# Side-chain changes in a minibinder against a DUF2927 domain-containing protein

The target was a DUF2927 domain-containing protein from Sphingobacteriaceae, possibly a single domain of it. Its site comprised an exposed β-strand and the surrounding loops and helices.

Target sequence: MKTKILFMLSFFVTLSAFSQNRMSLVDKENFKTIALSKDQAGIPIIKKWVVPIHYKVYSAKGAYSIVEIDSIFTQIKTLTNLDIERAKNDDEVNFSVFLGGKDDFGTQVPSVTAQSFSKYGGTYYKFNNKGEIYQAIDLITVASFTDQRDVRNALRRSIIKLFGFFNPLENTPTSIFYSQSNNVVNFDAYDSFLVRLLYGPRFTAGMNSAQVDEALNKM

Starting binder, 66 residues: MKKLVVGFEVKPGETFDDVMKKVDKYIKKVKNVSAILIIIKDGDEQYAMEFFSGPNPSDVEGIRAN

In the starting design, the binder's third strand paired with the target, with binder Gln46, Ala48 and Glu50 forming backbone hydrogen bonds to target Phe127, Tyr125 and Thr123. The binder's helix rested against target Pro110, Val112 and Ser116. All structures and binding effects here are computed predictions, not experimental findings. Each candidate was made from, and compared with, the best design so far.

## F51K + N56D

Binder Phe51, on the third strand, lay against target Thr113, Ser116 and Phe117, while binder loop residue Asn56 grazed target Arg157, Ser179 and Ser181. Against the target, the variant was predicted to perform worse, and it was dropped. Lys51 touched target Ser116, Phe117 and Ser118 in a shifted pose, and Asp56 had no stable partner. Lysine may have suited this partly nonpolar patch poorly, although neither change was tested alone.

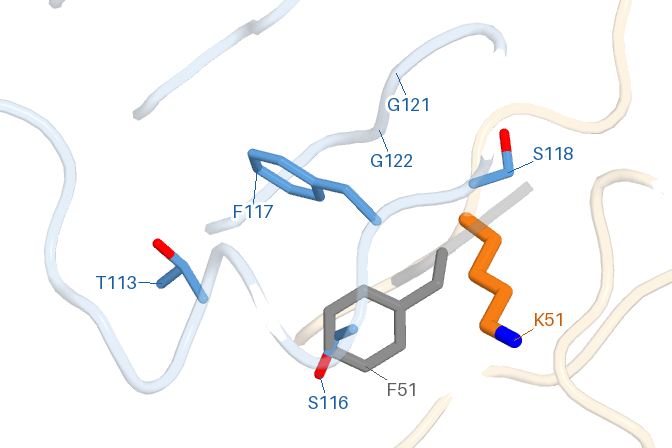
F51K, with the old side chain in gray, the new one in orange and target residues, including Ser116 and Phe117, in blue. The close-ups each come from a single predicted structure, whose polar contacts are dashed; some don't hold up in repeat predictions, and the text doesn't count them.

## Y47H + P57T

Binder Tyr47, on the third strand, rested on target Tyr124 and Lys126, and binder loop residue Pro57 brushed target Lys161. For binding, the pair was predicted to be beneficial, and both changes were carried forward. His47 kept both neighbours and added a hydrogen bond to target Tyr124, whereas Thr57 only skimmed target Pro168 and Ser179. That bond may have helped, as may new backbone bonds from binder Phe52 to target Lys119 and Tyr120.

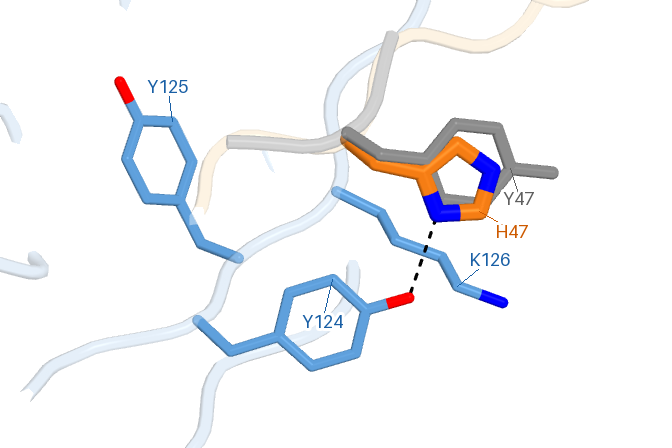
Y47H beside target Tyr124, Tyr125 and Lys126.

## F52Y

Binder Phe52, late in the third strand, covered target Gly121 and Gly122 and bonded to the nearby backbone. The modelled interface was likely equal to that of the best design so far, which stayed unchanged. Tyr52 kept the glycine contacts and added a hydrogen bond to target Lys161, which apparently contributed little.

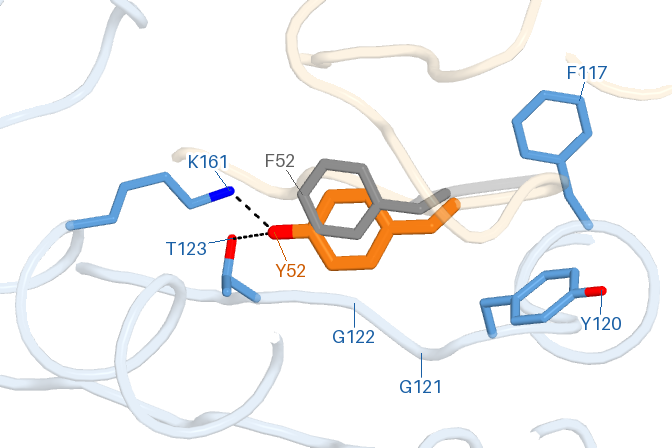
F52Y with target Gly121, Gly122 and Lys161.

## K28E + E50K

Lys28, in the binder's helix, grazed target Thr113, and binder Glu50 formed a salt bridge with target Lys161. The variant was predicted to perform worse and was set aside. Glu28 made no lasting contact. Lys50 preserved its backbone pairing but placed a positive charge near target Lys161, making repulsion a plausible cause.

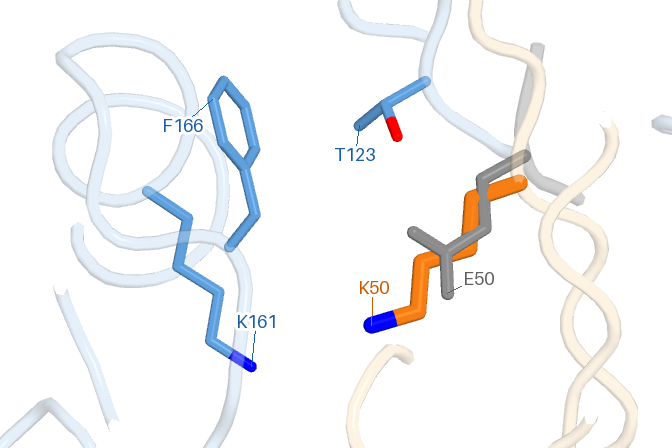
E50K near target Thr123, Lys161 and Phe166.

## N56F

Binder loop residue Asn56 lay against target Gln180. As far as predicted binding went, N56F was neutral, and it was not kept. Phe56 met target Asn153 and Ser181 instead, perhaps exchanging one modest contact with a polar surface for another.

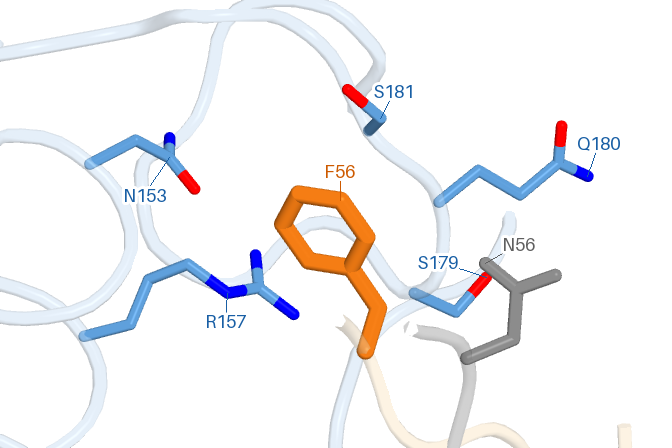
N56F among target Asn153, Gln180 and Ser181.

## E45W + F52E

At opposite ends of the binder's third strand, Glu45 had a salt bridge to target Lys126 and a hydrogen bond to target Tyr134, while Phe52 covered target Gly121 and Gly122. The computed interface was likely better than that of the best design so far, and both changes were adopted. Trp45 spread across target Lys126, Phe127, Asn128 and Tyr134. Glu52 lost its backbone pairing but touched target Ser118 and bonded to the backbone of target Lys119. The broad indole surface may have outweighed the lost bonds, but the two contributions were not separated.

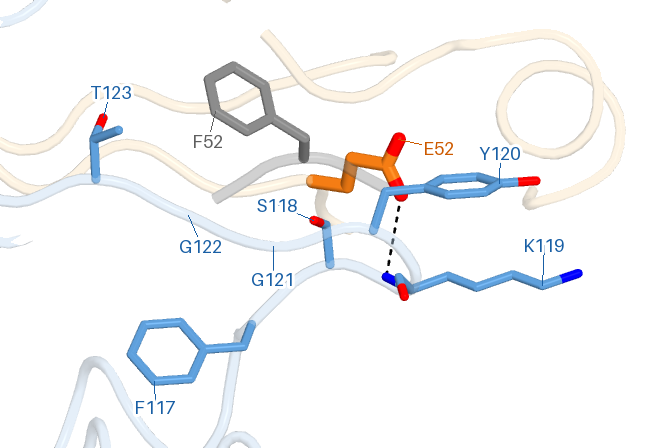
F52E alongside target Ser118, Lys119, Gly121 and Gly122.

## E50D + E52D

Binder Glu50 paired with target Lys161, and binder Glu52 contacted target Ser118 and Lys119. The variant was predicted to perform on par with the best design so far, so both glutamates stayed. Asp50 retained the salt bridge, while Asp52 merely brushed target Gly121. Preserving the charge pair seemed sufficient in this setting.

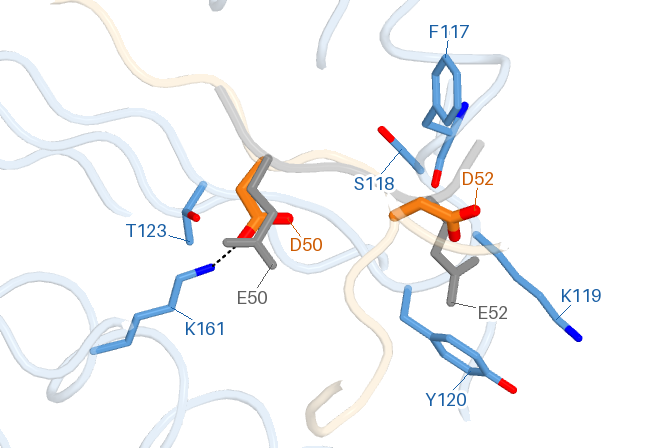
E50D + E52D with target Ser118, Lys119, Thr123 and Lys161.

## D24L

Asp24, in the binder's helix, lightly touched target Val112 and Gln115. The expected effect on binding was neutral, and the change was not retained. The pose shifted and Leu24 only grazed target Gln115, probably burying too little surface to benefit from being hydrophobic.

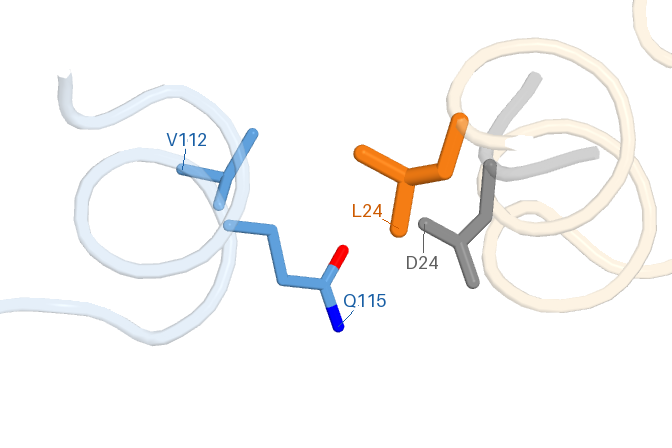
D24L facing target Val112 and Gln115.

## M20L + F51Y

Met20, in the binder's helix, sat against target Pro110 and Val112, and binder Phe51 against target Ser116 and Phe117. The modelled interface was probably no better or worse, and neither change was kept. Leu20 scarcely reached target Val112, and Tyr51 retained target Ser116. A new salt bridge from binder Glu52 to target Lys161 may have offset the reduced packing.

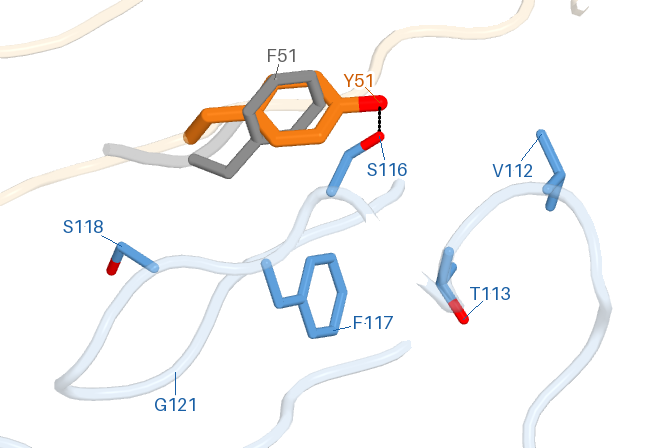
F51Y near target Thr113, Ser116 and Phe117.

## V60A

Binder Val60, on the fourth strand, made marginal contact with target Tyr120. The variant was predicted to match the best design so far, and valine stayed. Ala60 had no persistent contact in a shifted pose, suggesting that there had been little to lose in this arrangement.

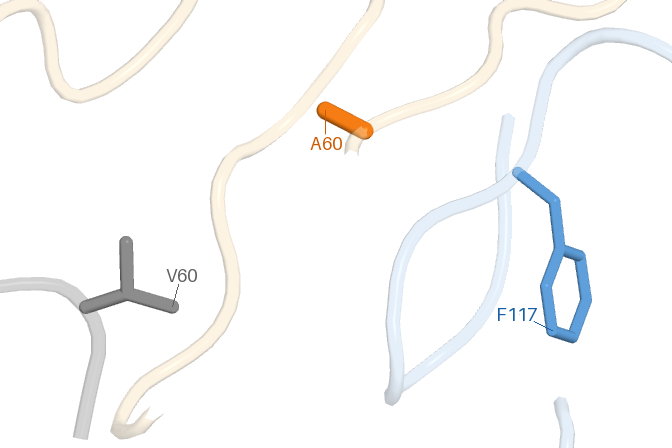
V60A near target Phe117, with the old binder laid onto the new pose.

## I39H + N66D

Binder Ile39, on the second strand, leaned on target Asp39 and Gln40, and the binder's terminal Asn66 on target Arg157. For binding, the pair was predicted to be detrimental, and it was dropped. His39 moved to target Ala41 and Gly42, and Asp66 lost contact. The pose shifted and binder Phe8 and Lys41 also released target Gln40, so disruption around that residue may have been responsible.

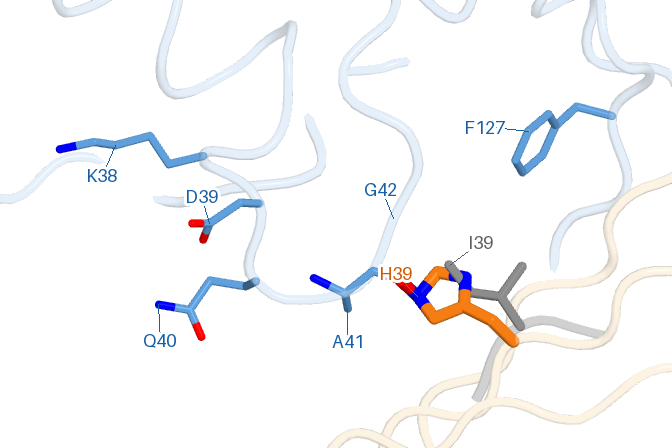
I39H beside target Asp39, Gln40, Ala41 and Gly42.

## G62Y

Binder Gly62, on the fourth strand, had no consistent contact with the target. The computed interface for G62Y was likely better than that of the best design so far, and the change was carried forward. Tyr62 lay across target Lys38, Gln40, Ala41 and Gly42 and hydrogen-bonded to the Gln40 backbone. A large ring with a polar tip probably filled space that glycine had left empty. The pose also shifted, bringing binder Glu52, Asn56 and Ser58 into contact with target Lys161, Pro168 and Glu170, respectively, so part of the gain may have been indirect.

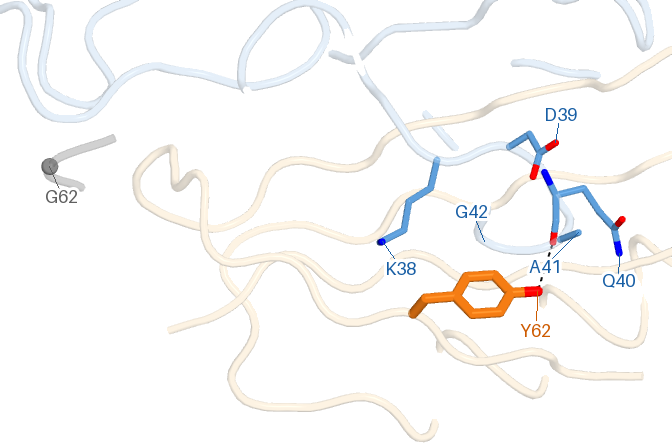
G62Y with target Lys38 through Gly42, the old binder laid onto the new pose.

## W45Y + Y62Q

Binder Trp45 covered target Lys126 through Asn128 and Tyr134, and binder Tyr62 covered the segment around target Gln40. The variant was predicted to perform far worse and was discarded. Tyr45 kept only target Asn128 and Tyr134, while Gln62 kept only target Gly42 and lacked the hydrogen bond. Shrinking both patches probably caused the large loss, although the share of each was unknown.

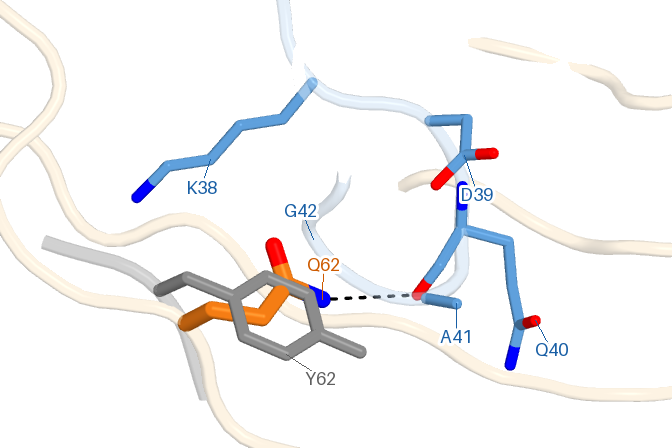
Y62Q beside target Lys38, Gln40, Ala41 and Gly42.

## E50D + E52F

Binder Glu50 and Glu52 both formed salt bridges with target Lys161. As far as predicted binding went, the pair was detrimental, and it was not adopted. Asp50 kept its bridge, but Phe52 offered only a backbone hydrogen bond to target Ser118, and binder Met49 left target Tyr124. Losing the second bridge was a plausible cause, though Asp50, tolerated earlier in a different pose, may also have contributed.

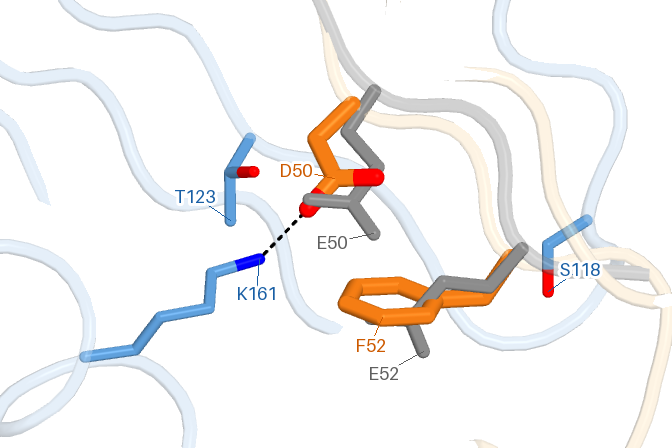
E50D + E52F with target Ser118, Thr123 and Lys161.

## E50L

Binder Glu50 joined the backbone of target Thr123 and paired its charge with target Lys161. The modelled interface was likely worse, so glutamate stayed. Leu50 preserved the backbone pairing but lost the salt bridge, and contacts from binder Met49, Asn56 and Ser58 also lapsed. Together with the lysine and aspartate variants, this single change suggested that position 50 needed a negative charge.

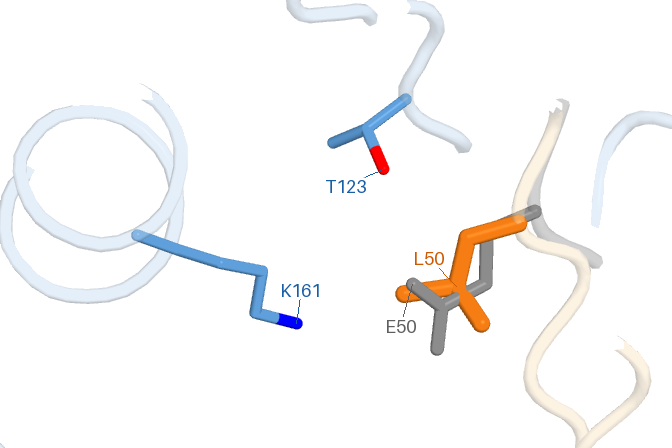
E50L next to target Thr123 and Lys161.

## I40Q + D44H

Binder Ile40, on the second strand, hardly reached target Gln40, while binder loop residue Asp44 paired backbones with target Asn129. The variant was predicted to perform far worse and was rejected. His44 kept that pairing, and binder Gln40 had no stable contact. The pose shifted, and binder Lys3, Phe8 and Phe16 lost their holds on target Phe166, Gln40 and Val112. Contacts at the changed positions did not explain so large a loss; replacing the hydrophobic isoleucine may have disturbed the binder's own core.

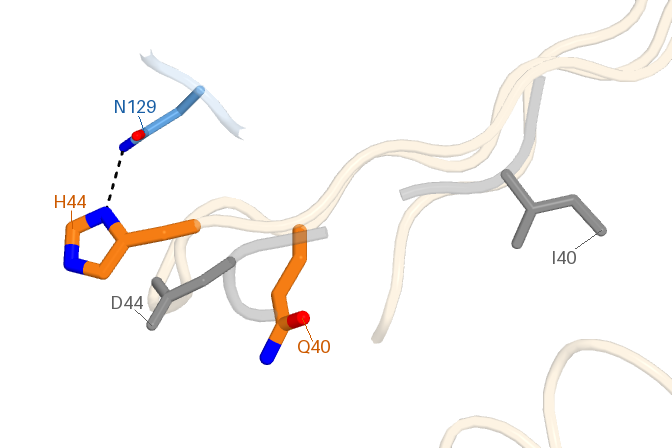
I40Q + D44H with target Asn129.

## F16I

Phe16, in the binder's helix, rested on target Val112. The predicted effect on binding was neutral, and phenylalanine stayed. Ile16 made no lasting target contact, which suggested that this interaction was dispensable.

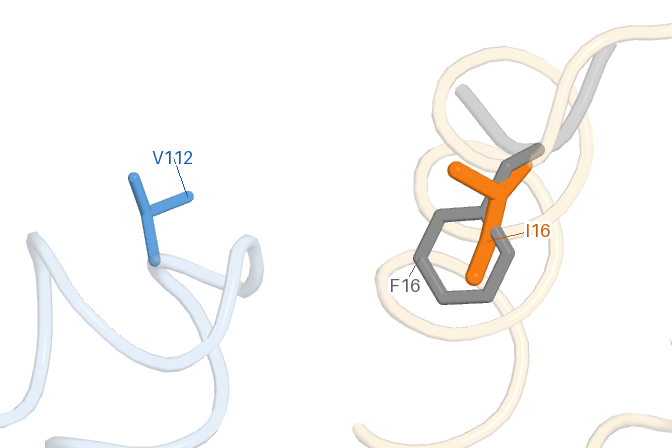
F16I opposite target Val112.

## E45W + Y47H + F52E + P57T + G62Y

The best design overall carried these five changes. Its predicted binding ranked far above that of the starting design, and its interface was modelled with confidence.

Final binder sequence: MKKLVVGFEVKPGETFDDVMKKVDKYIKKVKNVSAILIIIKDGDWQHAMEFESGPNTSDVEYIRAN

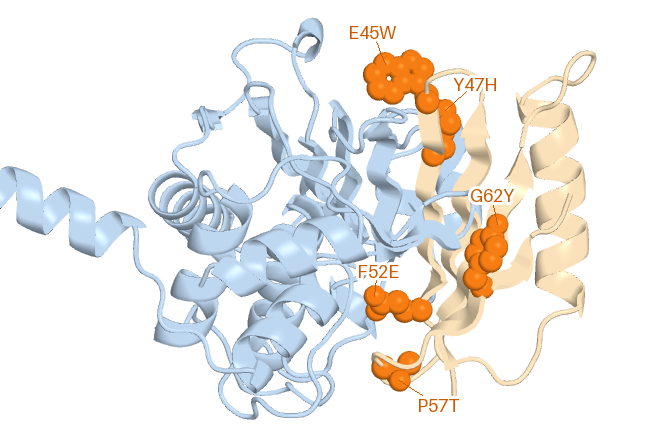
The whole final complex, with the target in pale blue, the binder in pale orange and side chains that differ from the start as orange spheres.

The predictions favored a binder that extended the target's β-sheet, with binder positions 44, 46, 48 and 50 pairing backbones with target Asn129, Phe127, Tyr125 and Thr123. Single changes gave the clearest support for two side chains: an acid at binder position 50 facing target Lys161, and tyrosine at position 62 against the segment around target Gln40. Paired changes also supported tryptophan at binder position 45 over target Lys126 and Tyr134, histidine at 47 bonding to target Tyr124, and a second acid at 52.

The predictions disfavored a positive or nonpolar residue at binder position 50 and smaller side chains at 45 and 62 together. Candidates with lysine at 51 or polar replacements for binder Ile39 or Ile40 also ranked lower, though each carried a second change. The substitutions tried at binder positions 16, 20, 24 and 60 made little predicted difference, and adding hydrophobic bulk at the lightly engaged positions 24 and 56 brought no expected gain.